Engineer: The binder covers a mostly helical patch on FAD assembly factor SdhE from Alphaproteobacteria, where hydrophobic side chains lie among charged ones.

The target sequence is: MDGLELRRKRAVYRALHRGTKELDLILGRYAEARVPLMEEAQLASFETVLAAQDPDVDLWIRKGDAPGELSAIVAEIRDFYRL

The starting minibinder, 78 residues long, is: GQDDEEEEKMKKIFKIIIRILRRRTGAIGLSDEEAEELIRQVRQLLKNSKNEDQRTFLKIMLRILKQLFKEMREKKKQ

A model of the two together, with the target as the first chain:
């Protein structure tokens, strides 16, 4: 298994087991659908979202006001849910 | 108040969604009628909600429910 595929599988696992039931659901469903298709740059952005604190991620998804370097990946998460 | 009652309904439906998703077989035990009723309840909550944070979460719940039930119907058709 190559290193990118290992990172993809870890990212899906992290999204599903993050902490709160709400974010596990939101990030987990997105990750299962989209992370297997991600190239390295997009995956790195998603990994940065996974490293952030739950209150920040929740606000970014609800309001769409993520920091500039994360704005694209958060927009994709919001688009997945048609927000 | 009335907002509290709607929030409790939302939380109840959310718990049902989580239970479905975390079971080994997903939503196998849910009939088409039960699935359509859950979607109707979320749509009614969304129609009545004025709180933008609640509306955002209800939209997410609705999208997840629709996807789950599409998957259920496709499995039944084989």
């Amino acid at each position: 298994m190559d290193g990118l595929e290992l990172r993809r599988k870890r990212a899906v696992y992290r999204a599903l087991h993050r902490g709160t039931k709400e974010l596990d659901l939101i990030l987990g469903r997105y990750a299962e659908a989209r992370v297997p298709l991600m190239e390295e740059a997009q995956l790195a952005s998603f990994e940065t979202v996974l490293a952030a604190q739950d209150p920040d991620v929740d606000l970014w998804i609800r309001k769409g006001d993520a920091p500039g370097e994360l704005s694209a990946i958060v927009a994709e998460i919001r688009d997945f849910y048609r927000l | 108040g009335q907002d509290d009652e709607e929030e409790e309904k939302m939380k109840k439906i959310f718990k049902i969604i989580i239970r479905i998703l975390r079971r080994r077989t997903g939503a196998i035990g849910l009939s088409d009628e039960e699935a359509e009723e859950l979607i109707r309840q979320v749509r009614q909550l969304l129609k009545n909600s004025k709180n933008e944070d609640q509306r955002t979460f209800l939209k997410i719940m609705l999208r997840i429910l629709k996807q789950l039930f599409k998957e259920m119907r496709e499995k039944k058709k084989q």

How do they meet?

Analyst: All the structures and binding outcomes here are computed predictions, not measurements. Binder helix 1 lies over target Leu25, while helix 3 covers target Ile26, Tyr81 and Leu83. Each variant is built on, and compared with, the best design so far, called the reference.

Engineer: What does binder Thr56 to Ile do, in helix 3?

Analyst: It is predicted to be neutral, so the reference stays. Both side chains rest against target Arg62 and Leu83, suggesting that the threonine hydroxyl is dispensable.

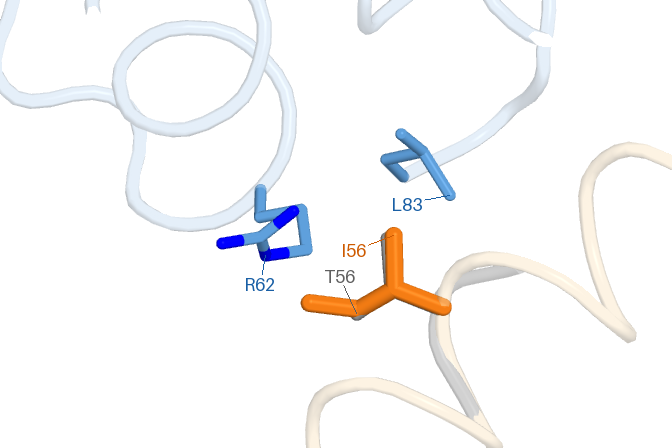
Thr56 to Ile beside target Arg62 and Leu83, with the old side chain gray, the new one orange and target residues blue. Only one of the repeated predictions is pictured each time, with dashes for its possible hydrogen bonds; only those that persist from model to model count as bonds in the text.

Engineer: And its neighbor, Phe57 to Arg?

Analyst: Predicted affinity holds level, and Phe57 stays. Arginine replaces packing against target Glu22 with a salt bridge and also touches target Arg62, perhaps an even trade.

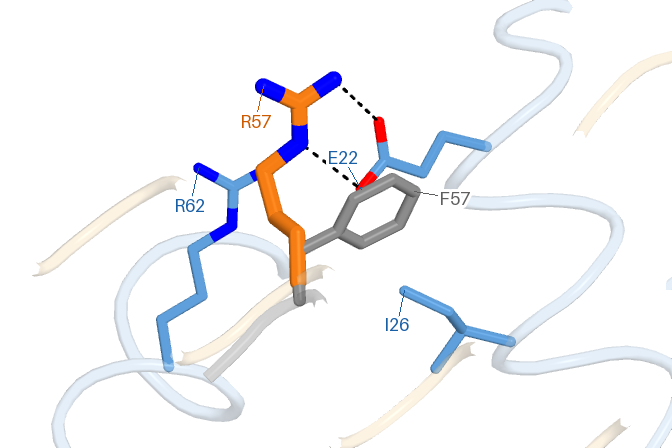
Phe57 to Arg, with target Glu22, Ile26 and Arg62.

Engineer: How about Phe14 to Tyr in helix 1, with Arg63 to Lys and Gln67 to Glu in helix 3?

Analyst: The modelled interaction gets weaker. Tyr14 and Lys63 hydrogen-bond to the target backbone, and Glu67 pairs with target Arg29, but position 14 loses target Leu25 and binder Lys59 loses target Leu83. The polar gains may not repay the lost packing, though no single mutation can be blamed.

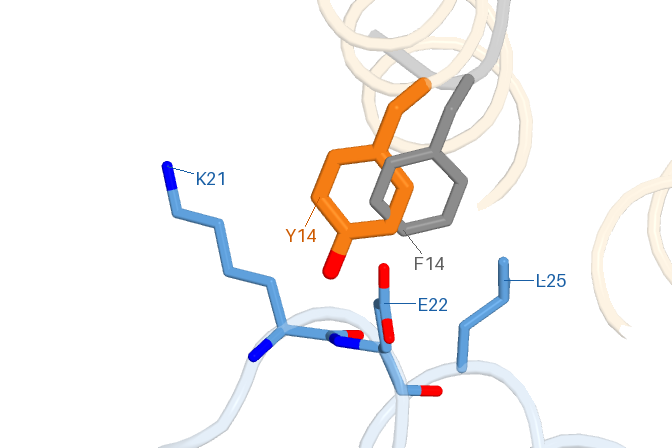
Phe14 to Tyr, with target Lys21, Glu22 and Leu25.

Engineer: What about Thr56 to Ser?

Analyst: It is predicted to be strongly deleterious, and no reliable binding pose emerges. Since isoleucine is tolerated, the branched side chain's packing against target Arg62 and Leu83 probably matters.

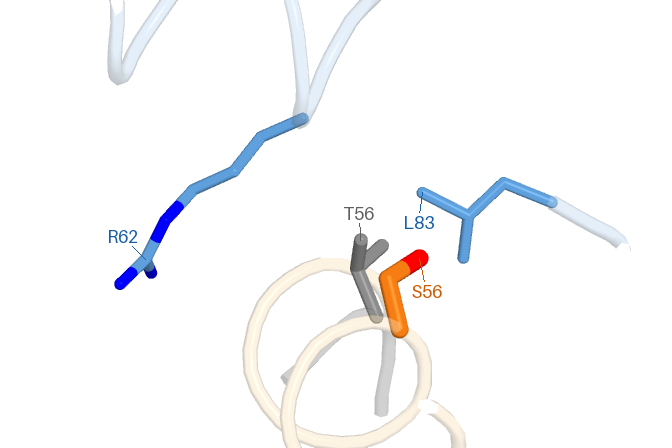
Thr56 to Ser, with target Arg62 and Leu83.

Engineer: And Arg22 to Lys, in helix 1?

Analyst: That is predicted to be harmless, but is not kept. Neither side chain makes a lasting contact with the target in this design.

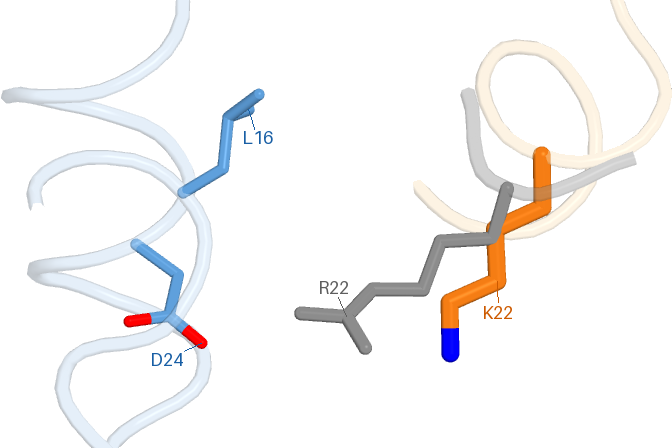
Arg22 to Lys, with target Leu16 and Asp24.

Engineer: Suppose Phe14 to Tyr comes with Ile18 to Gln and Arg63 to Met?

Analyst: Predicted affinity falls, and the binder's placement becomes uncertain. Ile18 lies against target Leu25 in the reference, so a polar glutamine may suit it poorly, but its effect is not isolated.

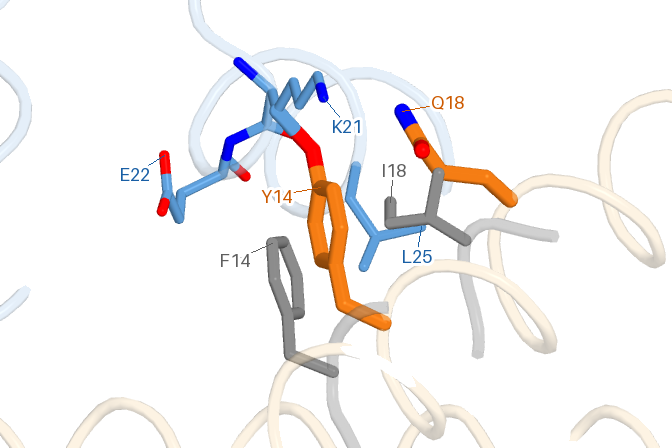
Phe14 to Tyr and Ile18 to Gln, with target Lys21, Glu22 and Leu25.

Engineer: What does Ile17 to Leu do, in helix 1?

Analyst: It is predicted to be beneficial and becomes the reference. Either isomer touches target Leu25, but leucine's shape seems to resettle the helix. Binder Ile18 now reaches target Asp24, binder Leu21 moves from target Leu25 to Leu16, and binder Arg22 hydrogen-bonds to that Leu16's backbone.

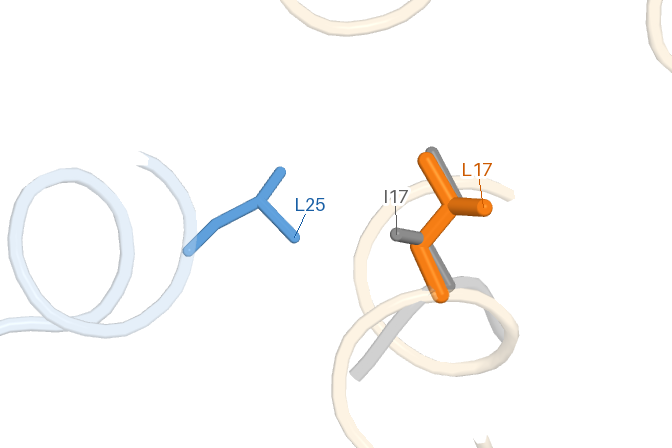
Ile17 to Leu beside target Leu25, with the old binder laid onto the new pose.

Engineer: From there, Arg22 to Leu?

Analyst: Predicted affinity falls sharply. In this reference, Arg22 makes both that backbone hydrogen bond and a salt bridge to target Asp24. Leucine's side chain can make neither and finds no stable partner.

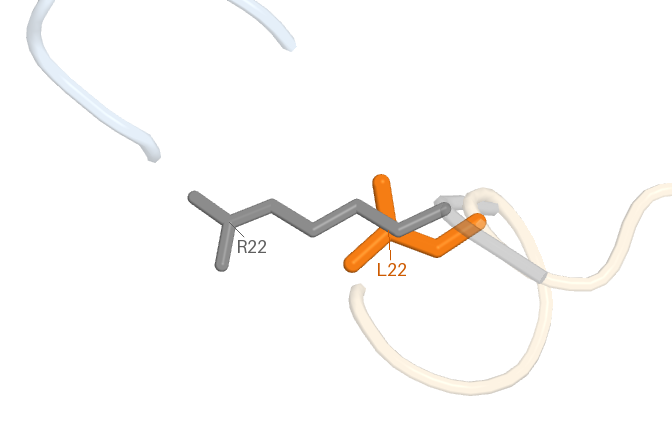
Arg22 to Leu, with the old binder laid onto the new pose.

Engineer: And Leu68 to Ala, in helix 3?

Analyst: It is predicted to be very harmful. Both residues only graze target Arg29, so direct contact does not explain it. Binder Arg22 loses its bonds to target Leu16 and Asp24, so Leu68 may help position the binder's helices.

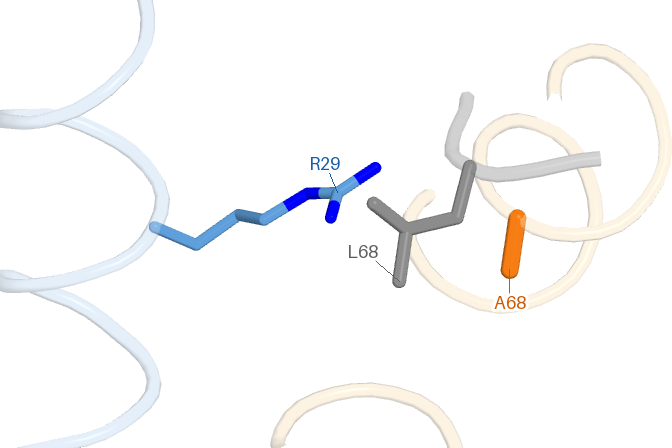
Leu68 to Ala, with target Arg29.

Engineer: What about Leu17 to Glu, Ile18 to Leu and Asp53 to Val together?

Analyst: The modelled interaction gets much weaker, with no dependable pose. Glu17 would put a charge against hydrophobic target Leu25, and Val53 in helix 3 cannot keep the salt bridge to target Arg62. Either could contribute, as could Leu18.

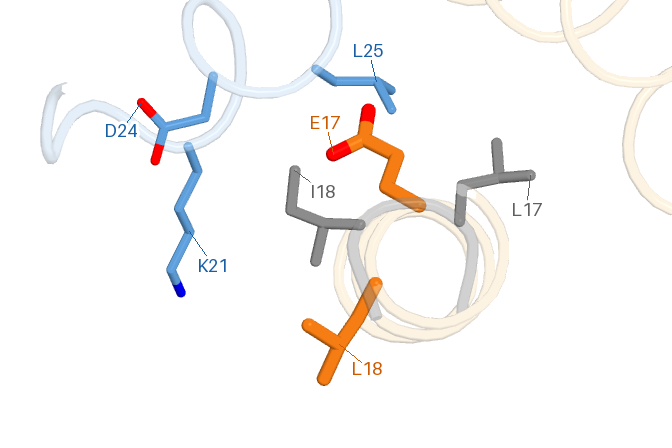
Leu17 to Glu and Ile18 to Leu near target Lys21, Asp24 and Leu25, with the variant laid onto the earlier design's pose.

Engineer: And Phe14 to Leu?

Analyst: Predicted affinity rises, making this the reference. Leucine keeps the contacts with target Lys21 and Leu25 and adds target Glu22. A smaller aliphatic group may fit here better than a ring.

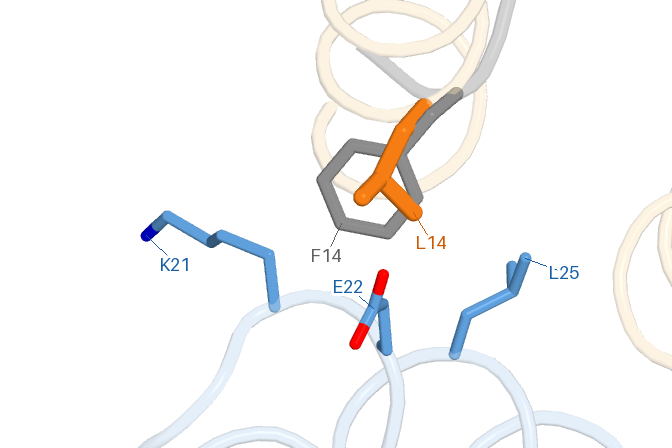
Phe14 to Leu, with target Lys21, Glu22 and Leu25.

Engineer: How do Arg24 to Glu, Phe57 to Ser and Ile64 to Leu fare?

Analyst: Together they are predicted to diminish binding greatly. Position 24 in helix 1 loses its salt bridge to target Glu32. Ser57 hydrogen-bonds to target Glu22 and Arg62 but gives up phenylalanine's packing on target Leu25 and Ile26. Leu64 keeps isoleucine's partners, so the other two mutations look likelier causes.

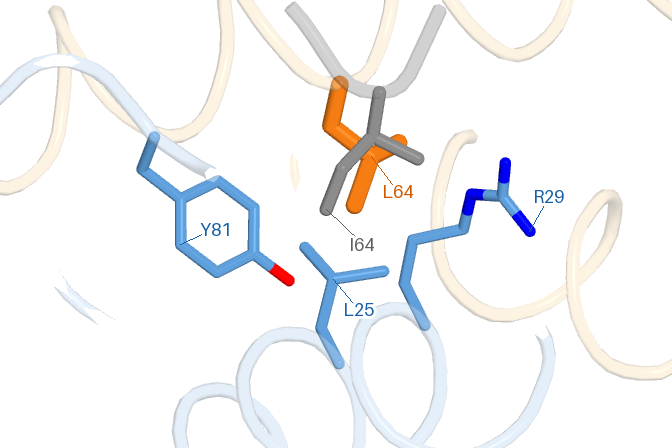
Ile64 to Leu, with target Leu25, Arg29 and Tyr81.

Engineer: What about Leu17 to Ala?

Analyst: It is predicted to be deleterious. Alanine still touches target Leu25 but presumably fills the space less well. Binder Ile18 also loses target Asp24, and binder Arg22 loses target His17.

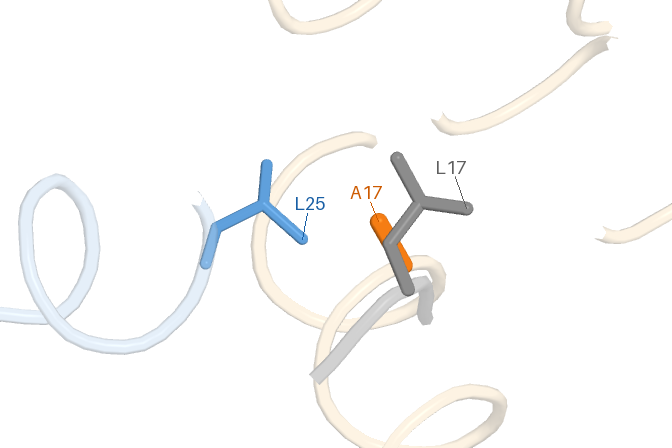
Leu17 to Ala, with target Leu25.

Engineer: And Ile60 to Ser, in helix 3?

Analyst: Predicted affinity falls steeply, and the binder cannot be placed with confidence. Ile60 nestles among target Ile26, Tyr81 and Leu83, a hydrophobic cluster that small, polar serine would probably leave unfilled.

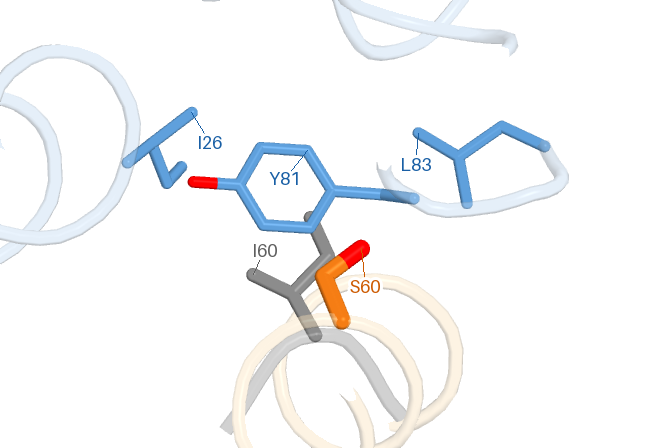
Ile60 to Ser near target Ile26, Tyr81 and Leu83, with the variant laid onto the earlier design's pose.

Engineer: What happens with Arg22 to Ile, Phe57 to Arg and Arg63 to Trp?

Analyst: The set is predicted to be highly deleterious. Trp63 adds contact with target Phe80, but Ile22 drops the bonds to target Leu16 and Asp24, and Arg57 pairs with target Glu22 while leaving target Leu25 and Ile26. The loss at position 22 echoes the leucine variant and may explain much of it.

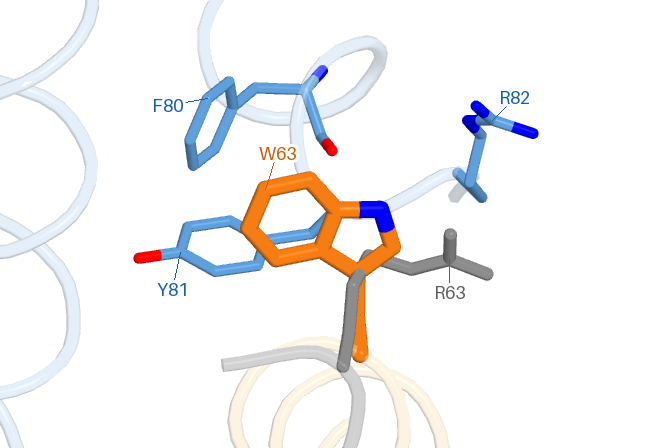
Arg63 to Trp, with target Phe80, Tyr81 and Arg82.

Engineer: And Ile18 to Val, Phe57 to Met and Ile64 to Val?

Analyst: They are predicted to boost binding, and all three enter the reference. Val18 adds target Lys21, Met57 keeps target Glu22, Leu25 and Ile26, and Val64 keeps target Leu25 and Arg29 but loses Tyr81. Binder Leu21 regains target Leu25. Slimmer hydrophobic residues may seat the helices better, though the credit belongs to the set.

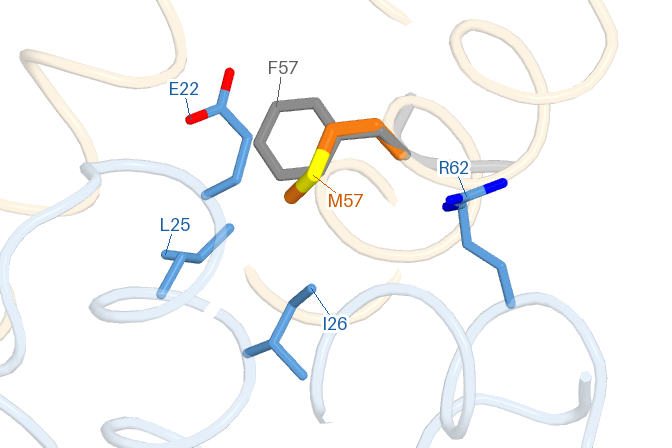
Phe57 to Met, with target Glu22, Leu25, Ile26 and Arg62.

Engineer: What does Val64 to Gln do?

Analyst: The modelled interaction gets far weaker, leaving no trustworthy pose. Valine lies against target Leu25 and Arg29, where a longer, polar amide is probably hard to bury.

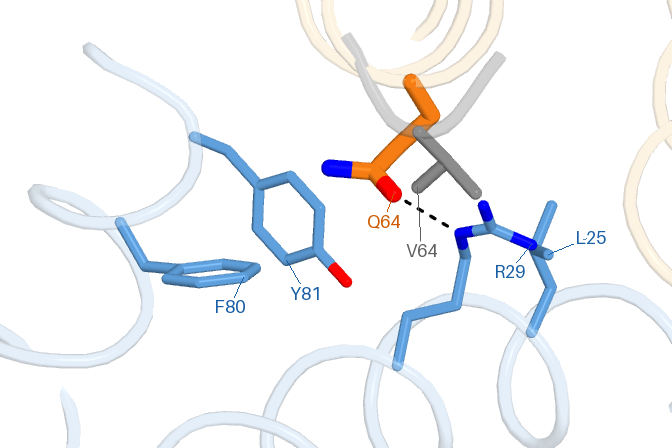
Val64 to Gln, with target Leu25, Arg29, Phe80 and Tyr81.

Engineer: Which design is best overall?

Analyst: The one carrying Phe14 to Leu, Ile17 to Leu, Ile18 to Val, Phe57 to Met and Ile64 to Val. Its modelled interaction is far stronger than the starting design's, and its interface is confidently predicted.

Its sequence is: GQDDEEEEKMKKILKILVRILRRRTGAIGLSDEEAEELIRQVRQLLKNSKNEDQRTMLKIMLRVLKQLFKEMREKKKQ

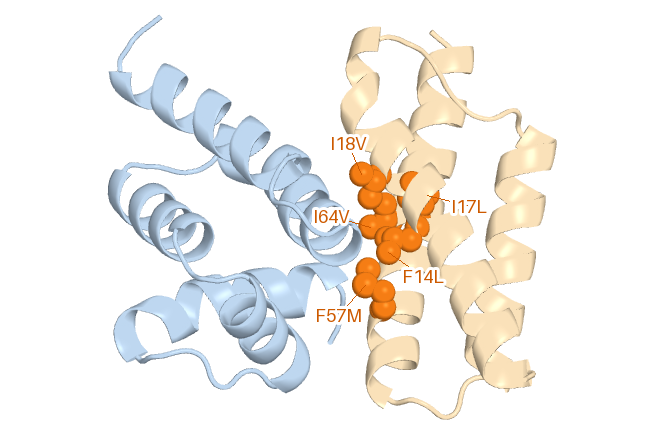
The final complex, with the target pale blue, the binder pale orange and side chains that differ from the start as orange spheres.

Engineer: So what does this target want from a binder?

Analyst: The predictions favor moderately sized hydrophobic side chains around target Leu25, supplied by binder Leu14, Leu17, Val18, Leu21, Met57 and Val64. They also favor Ile60 against target Ile26, Tyr81 and Leu83, with a branched residue at binder position 56.

Around that core, they favor binder Arg22 reaching target Asp24 and the Leu16 backbone. Binder Arg24, Asp53 and Glu71 pair with target Glu32, Arg62 and Arg29 respectively, and binder Arg63 lies along target Phe80 to Arg82, though no variant isolates these four.

The predictions argue against polar residues at binder positions 60 and 64, shrinking positions 17 or 56, and making position 22 hydrophobic. They also disfavor trimming binder Leu68, even though it hardly meets the target.